# Mutating a minibinder against ketosteroid isomerase

Target, ketosteroid isomerase from Acrocarpospora: MVEDRARGRQALARFYAEEEAYLARAGTDPAAQARLLACFAEDVVIQEAPSLPYGGDWHGHAGVLALMNRLSEVYERATFGDRTVFADGDDVFVLLRSTVRFRASGRELRNIVLQHITFRDGLIASMSPFHWDTHAVVASAGDRAKGTSQDAGGAGDL

Starting binder, 63 residues: GDDDDDDGYQSNFLYALAEAAETGDDSGIPPEAFRDPAQFRAVMRALRRNRPEFIDAFRRLQS

Computed backbone of the complex, before any changes:
Amino acid sequence: MVEDRARGRQALARFYAEEEAYLARAGTDPAAQARLLACFAEDVVIQEAPSLPYGGDWHGHAGVLALMNRLSEVYERATFGDRTVFADGDDVFVLLRSTVRFRASGRELRNIVLQHITFRDGLIASMSPFHWDTHAVVASAGDRAKGTSQDAGGAGDL
Amino acid sequence: GDDDDDDGYQSNFLYALAEAAETGDDSGIPPEAFRDPAQFRAVMRALRRNRPEFIDAFRRLQS
Repeated sequence: MVEDRARGRQALARFYAEEEAYLARAGTDPAAQARLLACFAEDVVIQEAPSLPYGGDWHGHAGVLALMNRLSEVYERATFGDRTVFADGDDVFVLLRSTVRFRASGRELRNIVLQHITFRDGLIASMSPFHWDTHAVVASAGDRAKGTSQDAGGAGDL
Repeated sequence: GDDDDDDGYQSNFLYALAEAAETGDDSGIPPEAFRDPAQFRAVMRALRRNRPEFIDAFRRLQS
């Protein structure tokens, strides 16, 4: 019981550190990628909100790598701090502050994230982040907007 | 800016979850944000069972 709780907290801390390191290095270190993958079960599913530049379901270690490549394209750096962990049966929830810098725009964004995580054998088996403000992430990512949510609410000069 | 003047925290999905946990009224939470109703119930149960810690953490994240 104590060992299980300590293992879970250690697994989470390692994941956040490896994710931060991966984004800081733009995924150029194979050993860092291997350590990051070691945080996940082979059949993991990561579910990102569809509206995000990296939205969708990402499966297995191949999916994790694809997601991490996408995150590296979007973010120049990211930190995941002020973490509070809640456990309820088989479910683990993490409330945290994300602070990111977007590669394309150079903008920084502070966000609050709630992650729903399940573990199997000390490895992350599923992860579903819920962002405080997905619109802020999309708006800050760059000028690749499709114009669907950017109506001309201002002046009609254009 | 203006987000400081509103309620010290941007009104959003996660803030609505915190309010629902306090009140027990989840009518304002969009179910489509979750994979299925079981995930929604798991999130809400965890928030309610850990309410003091969640509220403290939420306030800390606003500072």

The site is mostly an exposed face of the target's β-sheet. Binder helix 3 lies across target F86, F93 and L95, with salt bridges to D88 and hydrogen bonds to H116, S128, T84 and R97 around them. From helix 2, binder F13 rests on target F130, and binder L14 fits against target I112, V113, L114 and W132.

All structures and effects here are computed, by comparing predicted interfaces, and none is measured. Each mutant is made from, and judged against, the best design so far, which I call the template. Mutated positions always belong to the binder, and the residues they contact to the target.

## F13→I, R35→E, L61→G and Q62→K

F13 rests on target F130, and R35 pairs with D57 beside Q47. Near the end of helix 3, L61 packs against D82, L95, L96, R97 and I112, while Q62 grazes R97.

The mutant comes out behind in the prediction. I13 keeps F130, but E35 trades the salt bridge for a hydrogen bond to Q47, K62 finds no partner, and G61 hardly reaches R97. Emptying the space at 61 is a plausible cost.

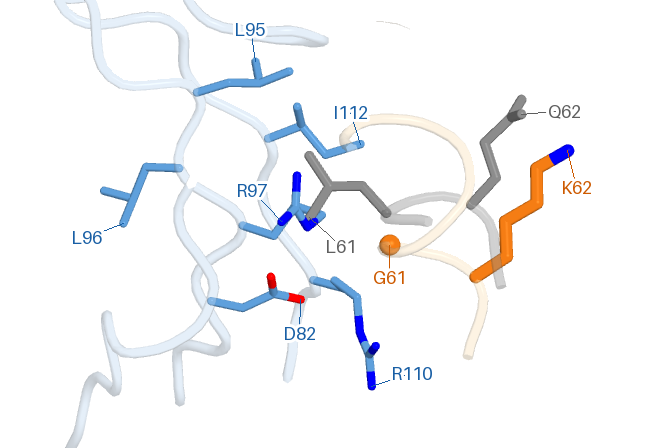
L61→G and Q62→K near target L95, R97 and I112, with old side chains gray, new ones orange and target residues blue. These views use one predicted model apiece and draw its polar contacts as dashes; the text follows the consensus of the predictions, so the two can differ.

## L17→T, R35→G, Q39→H and E53→D

L17 only brushes target L114, R35 pairs with D57, Q39 hydrogen-bonds to H116 and S128, and E53 leans on F86.

The modelled interaction gets much weaker, and no reliable pose remains to inspect. Disturbing the neighboring polar anchors at 35 and 39 together may be responsible.

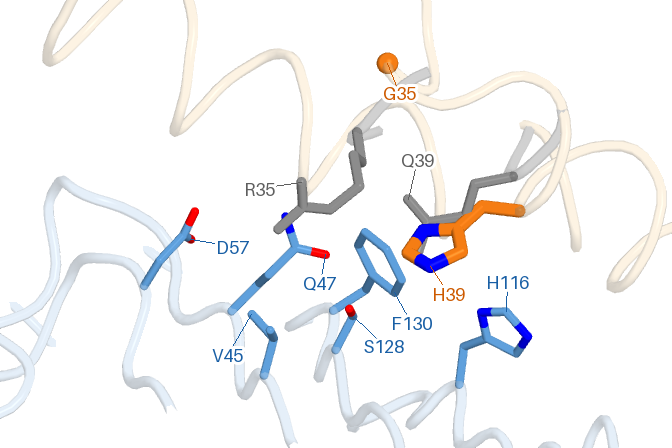
Q39→H and R35→G near target Q47, D57, H116 and S128.

## A33→K

A33 sits in a loop, just within reach of target F130.

The prediction is essentially unchanged, so the template stays. Lysine is equally peripheral. The salt bridge from binder R35 to target D57 disappears, which suggests that this pair is dispensable.

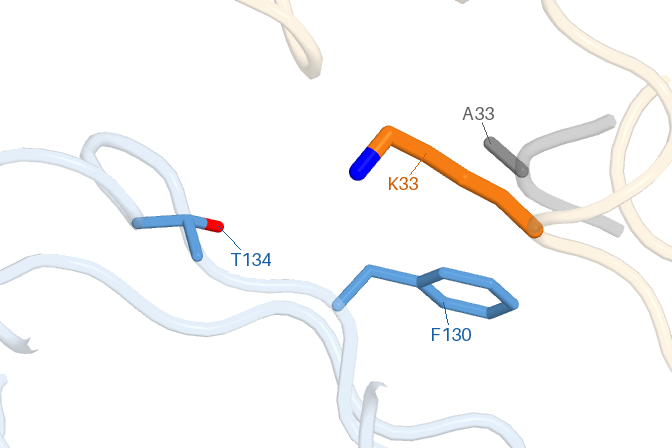
A33→K with target F130 and T134.

## A46→M

A46, midway along helix 3, touches only target F93.

This mutation is computed to be favorable, and M46 enters the template. Methionine reaches F86 and L114 as well as F93, although binder R60 loses its hydrogen bond to target T84. The long, flexible side chain probably fills hydrophobic space that alanine leaves open.

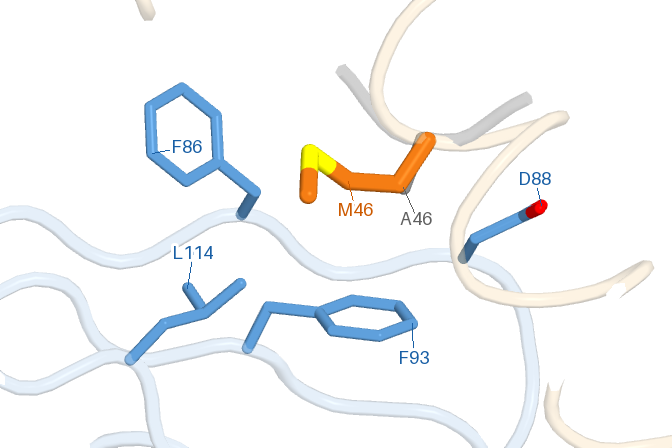
A46→M among target F86, D88, F93 and L114.

## F13→R, L14→Q, Q39→E and A42→G

F13 lies on target F130, and L14 contacts I112, V113, L114, H131 and W132. Q39 bonds to H116 and S128, while A42 skims D91, F93 and H116.

The result is a poorer predicted binder. R13 still lies on F130, but Q14 retains only W132, E39 loses both hydrogen bonds, and G42 scarcely meets F93. Glutamine likely suits the greasy patch at 14 badly, and glutamate cannot donate hydrogen bonds as the amide at 39 can.

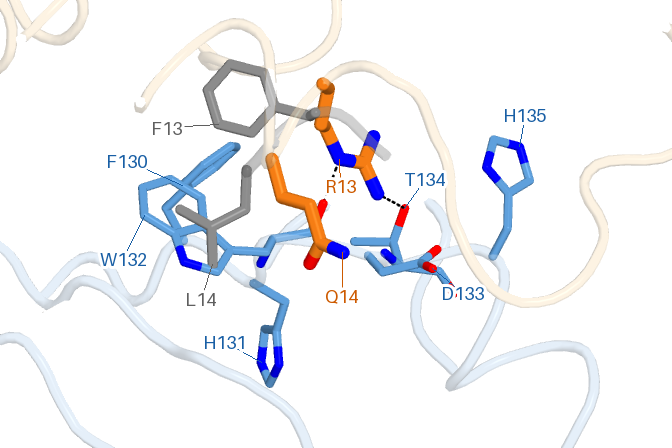
L14→Q and F13→R near target F130, H131 and W132, with the old binder laid onto the new pose.

## Q10→R and F58→I

Q10, in helix 1, makes glancing contact with target T134. F58 packs against L95, I112 and W132.

The pair comes out ahead in the prediction, and both are carried forward. R10 has no stable partner, and I58 keeps L95 and W132 but gives up I112. Binder Q62 now reaches target W132, perhaps because isoleucine leaves more room, but the contacts do not clearly explain the gain.

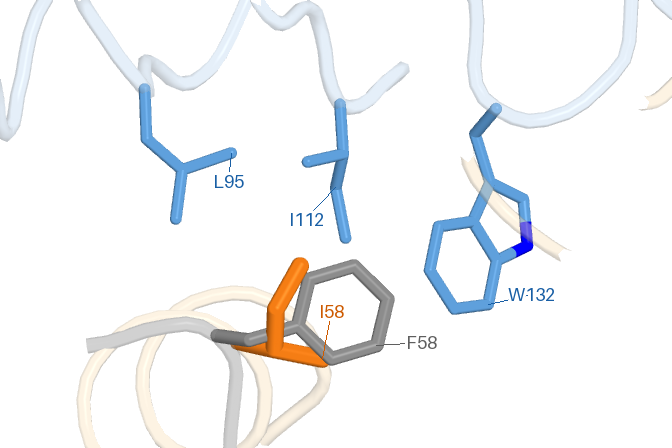
F58→I with target L95, I112 and W132.

## R10→Q, L14→R, R60→Y and L61→H

R10 is free of the target, and R60 just reaches T84 and R97. L14 occupies its hydrophobic patch and makes a main-chain hydrogen bond with H131, while L61 covers L95, L96, R97 and I112.

This combination is predicted to be severely damaging, and the binder shifts on the target. Q10 meets A49 and T134, Y60 bonds to D82, and H61 to T84, but R14 holds only W132. As with glutamine, a polar residue at 14 abandons the patch, which probably outweighs the new bonds.

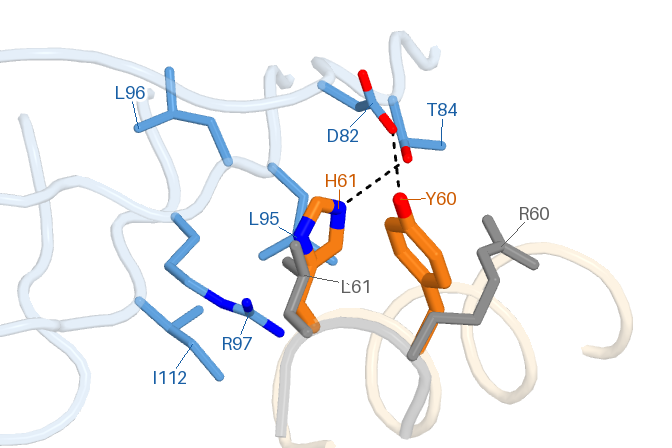
L61→H and R60→Y near target D82, T84, L95 and R97.

## D7→Y, S11→D, L61→N and S63→A

D7 touches target P50, and S11 bonds through its backbone to T134. L61 packs on the sheet around R97, and the backbone of S63 bonds to R110.

The modelled interaction gets stronger, and all four join the template. Y7 makes no lasting contact and A63 keeps the R110 bond. D11 hydrogen-bonds to S51 and T134 and packs against H135. N61 gives up L95 and L96 but adds a bond to the R97 backbone, a natural job for an amide beside a strand.

Nearby, binder N12 gains a bond to target H135, and binder F13 a main-chain bond to target H131. Better polar anchoring at both ends is a reasonable reading, though no mutation is tested alone.

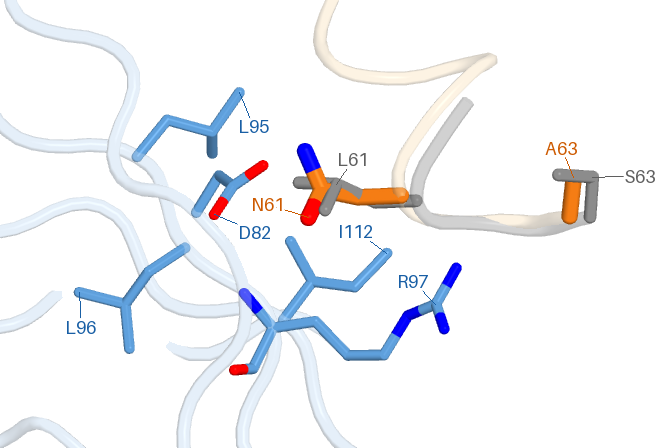
L61→N and S63→A near target L95, L96, R97 and I112.

## G1→M and Q62→M

G1 makes no steady contact, and Q62 rests against target W132.

Together they are computed to be unfavorable. M1 stays free and M62 still meets W132. The bonds from binder D11 and N12 to target S51, T134 and H135 weaken or vanish, an indirect effect that the local contacts do not explain.

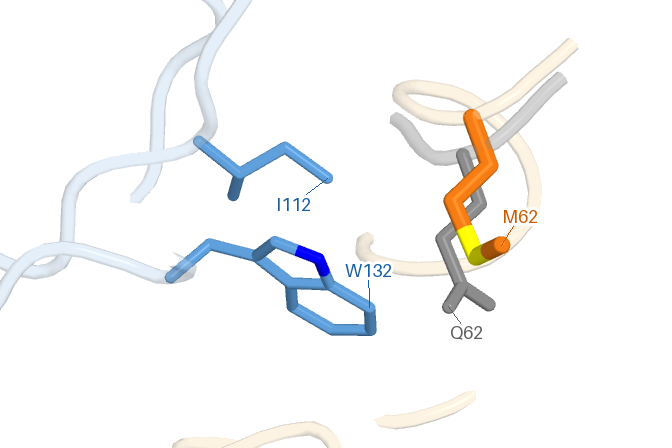
Q62→M beside target I112 and W132.

## A57→L and R60→I

A57 sits against target T84. R60 hydrogen-bonds to T84 and, through its backbone, to R97.

This mutant falls far behind in the prediction. L57 adds contact with L95, but I60 makes neither bond, the pose moves, and the loop at binder 11 and 12 again loses hydrogen bonds. Extra bulk at 57 may displace the helix just as its polar tether at 60 is removed.

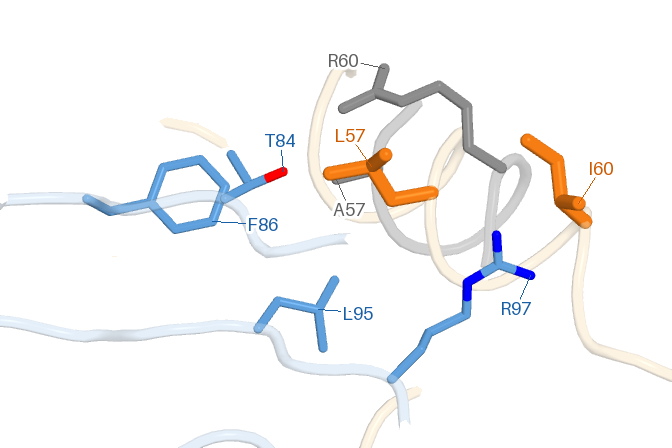
A57→L and R60→I over target T84, F86, L95 and R97.

## N12→E, Q39→Y, F54→Y and A63→R

N12 packs on target D133 and bonds to T134 and H135, and Q39 bonds to H116 and S128. F54 lies on F86 and L114, and the A63 backbone holds R110.

Predicted binding is far weaker, with no trustworthy placement of the binder. Two hydrogen-bonding amides go at once and a hydroxyl is added at a hydrophobic contact, so there are several suspects.

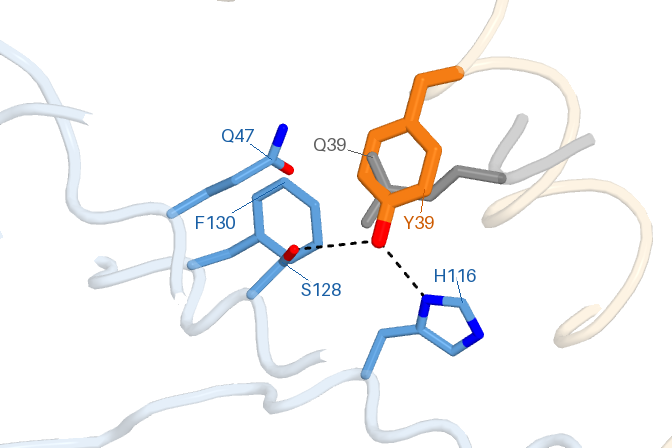
Q39→Y near target Q47, H116, S128 and F130.

## D11→P, L14→I, N50→L and A63→N

D11 bonds to target S51 and T134, and L14 now spans L95, I112 to L114 and F130 to W132. N50 leans on F86, and A63 bonds to R110.

The set is computed to be strongly unfavorable. L50 keeps F86, but P11 and N63 lose their hold, and I14 lets go of L95, I112 and the main-chain bond to H131. Proline cannot reproduce aspartate's hydrogen bonds, which probably adds to a poorer fit at 14.

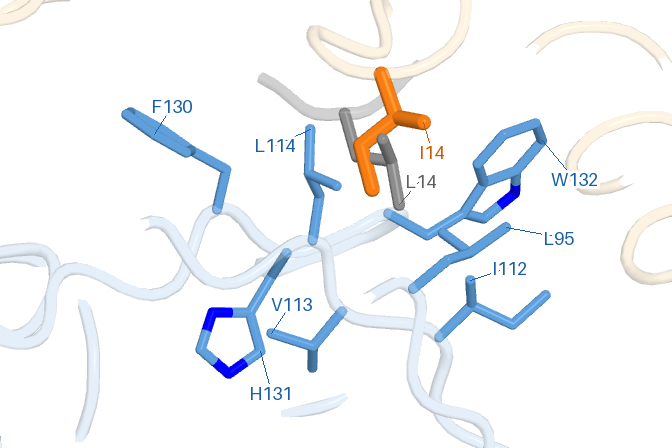
L14→I among target L95, I112, L114, H131 and W132.

## N12→T, F13→G, Y15→I and Q39→F

N12 bonds to target T134 and H135, F13 covers F130, Y15 rests on W132, and Q39 bonds to H116 and S128.

Here the prediction gives a much poorer binder. I15 retains W132, but T12 only skims the target, and G13 keeps its main-chain bond with nothing to cover F130. F39 packs on H116 without hydrogen bonding, so nonpolar contact seems a poor substitute for the amide.

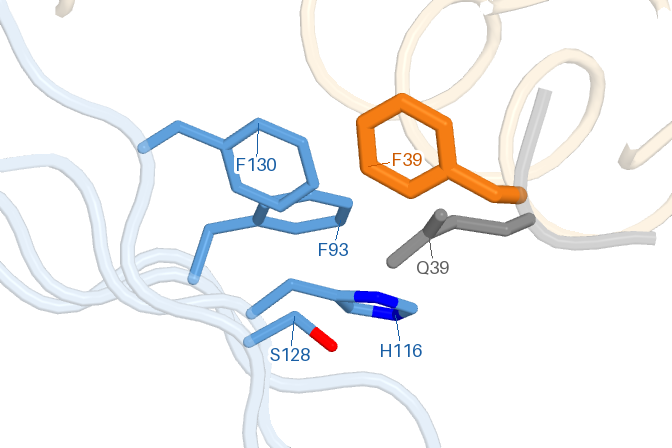
Q39→F near target F93, H116, S128 and F130.

## L14→I and R45→Q

L14 fills the patch between target L95 and W132, and R45 forms a salt bridge with D88.

The modelled interaction weakens. Q45 keeps a hydrogen bond to D88 but lacks the charge. I14 again loses L95, and the main-chain bonds from binder 13 and 14 to target H131 go too. Since those losses recur with isoleucine, its β-branch may crowd the backbone pairing.

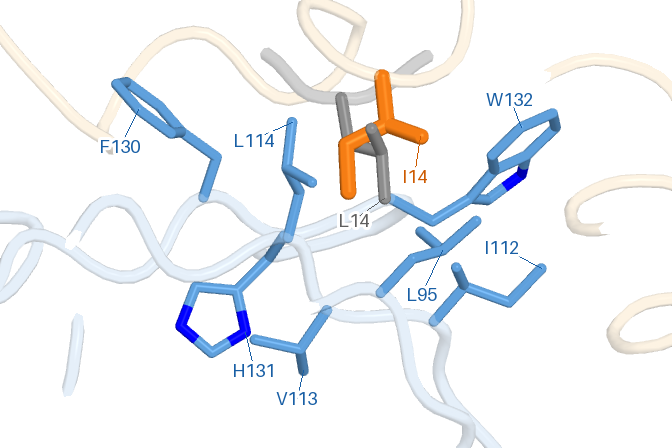
L14→I with target L95, V113, F130, H131 and W132.

## Y7→N, D11→H, N12→I and L17→W

Y7 is away from the interface, D11 and N12 bond to target S51, T134 and H135 between them, and L17 brushes L114 and F130.

The mutant comes out behind its template in the prediction. N7 stays free, H11 bonds only to S51, and I12 keeps just a backbone bond to T134 while touching F130. W17 packs on L114 and F130, but binder L14 loses target L95 and F130, so the tryptophan may be competing with its neighbor as the loop loosens.

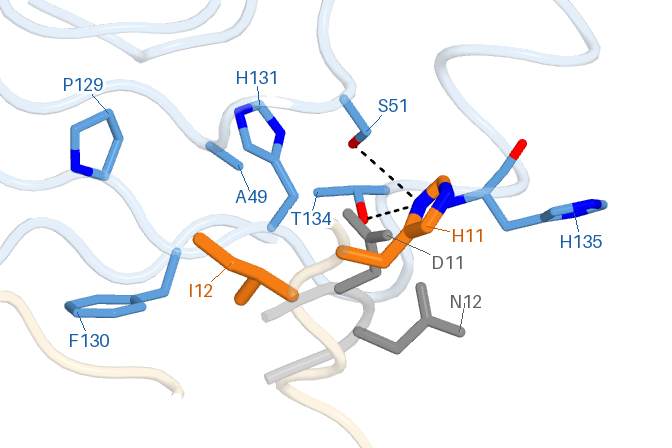
D11→H and N12→I near target S51, F130, T134 and H135.

## A42→G and A63→P

A42 packs against target D91, and the backbone of A63 bonds to R110.

These small changes are predicted to be very damaging. G42 loses D91, P63 touches R110 without bonding, and the distant loop at binder 11 and 12 sheds hydrogen bonds. Glycine may destabilize helix 3 and proline constrain its end, but the contacts hardly account for so large a drop.

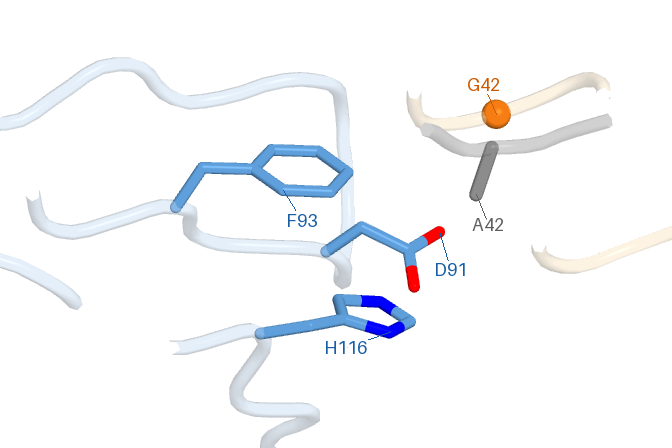
A42→G near target D91, F93 and H116.

## D5→K, N12→D, M46→F and A63→S

D5 has no partner, N12 bonds to target T134 and H135, M46 packs on F86 and F93, and A63 bonds to R110.

This mutant is computed to be unfavorable. K5 stays free, S63 keeps its bond, and F46 covers both aromatics plus L114. D12, however, only packs on W132, and binder D11 loses its bonds. Losing the amide donor and placing two negative charges side by side seems a likelier cause than phenylalanine at 46.

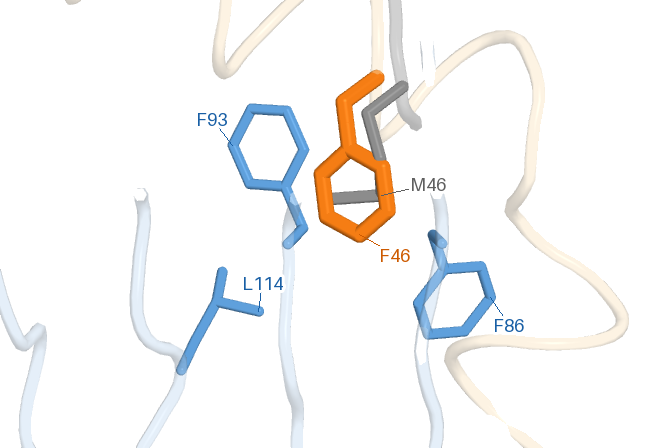
M46→F among target F86, F93 and L114.

## The best design

The final template carries A46→M, Q10→R, F58→I, D7→Y, S11→D, L61→N and S63→A. It is a far better predicted binder than the start, with a confidently modelled interface.

Its sequence: GDDDDDYGYRDNFLYALAEAAETGDDSGIPPEAFRDPAQFRAVMRMLRRNRPEFIDAIRRNQA

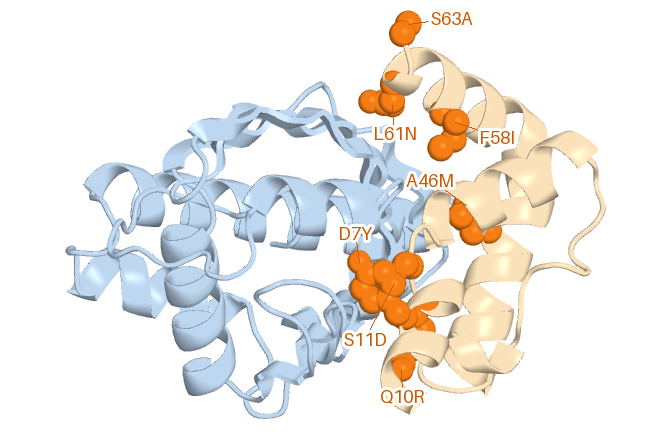
The whole final complex, target pale blue and binder pale orange, with side chains that differ from the start as orange spheres.

## What this target wants

The predictions favor a hydrophobic center bordered by hydrogen bonds. Binder 46 benefits from a long nonpolar side chain over target F86 and F93, and methionine there is the only gain traced to a single mutation. Leucine is preferred at binder 14, against target I112, L114 and W132, with binder F13, F54 and I58 completing the core.

Around it, the predictions favor binder D11 and N12 facing target S51, T134 and H135, and binder Q39 facing target H116 and S128. Along helix 3, the best design pairs binder R45 and R49 with target D88, and binder R60 and N61 with target T84 and R97, keeping alanine at 42 and 57.

They argue against polar or β-branched residues at 14, replacing the amides at 12 and 39, glycine in helix 3, and proline at 11 or 63. These warnings come from combined mutations, so they rest on patterns and chemistry, and remain inferences.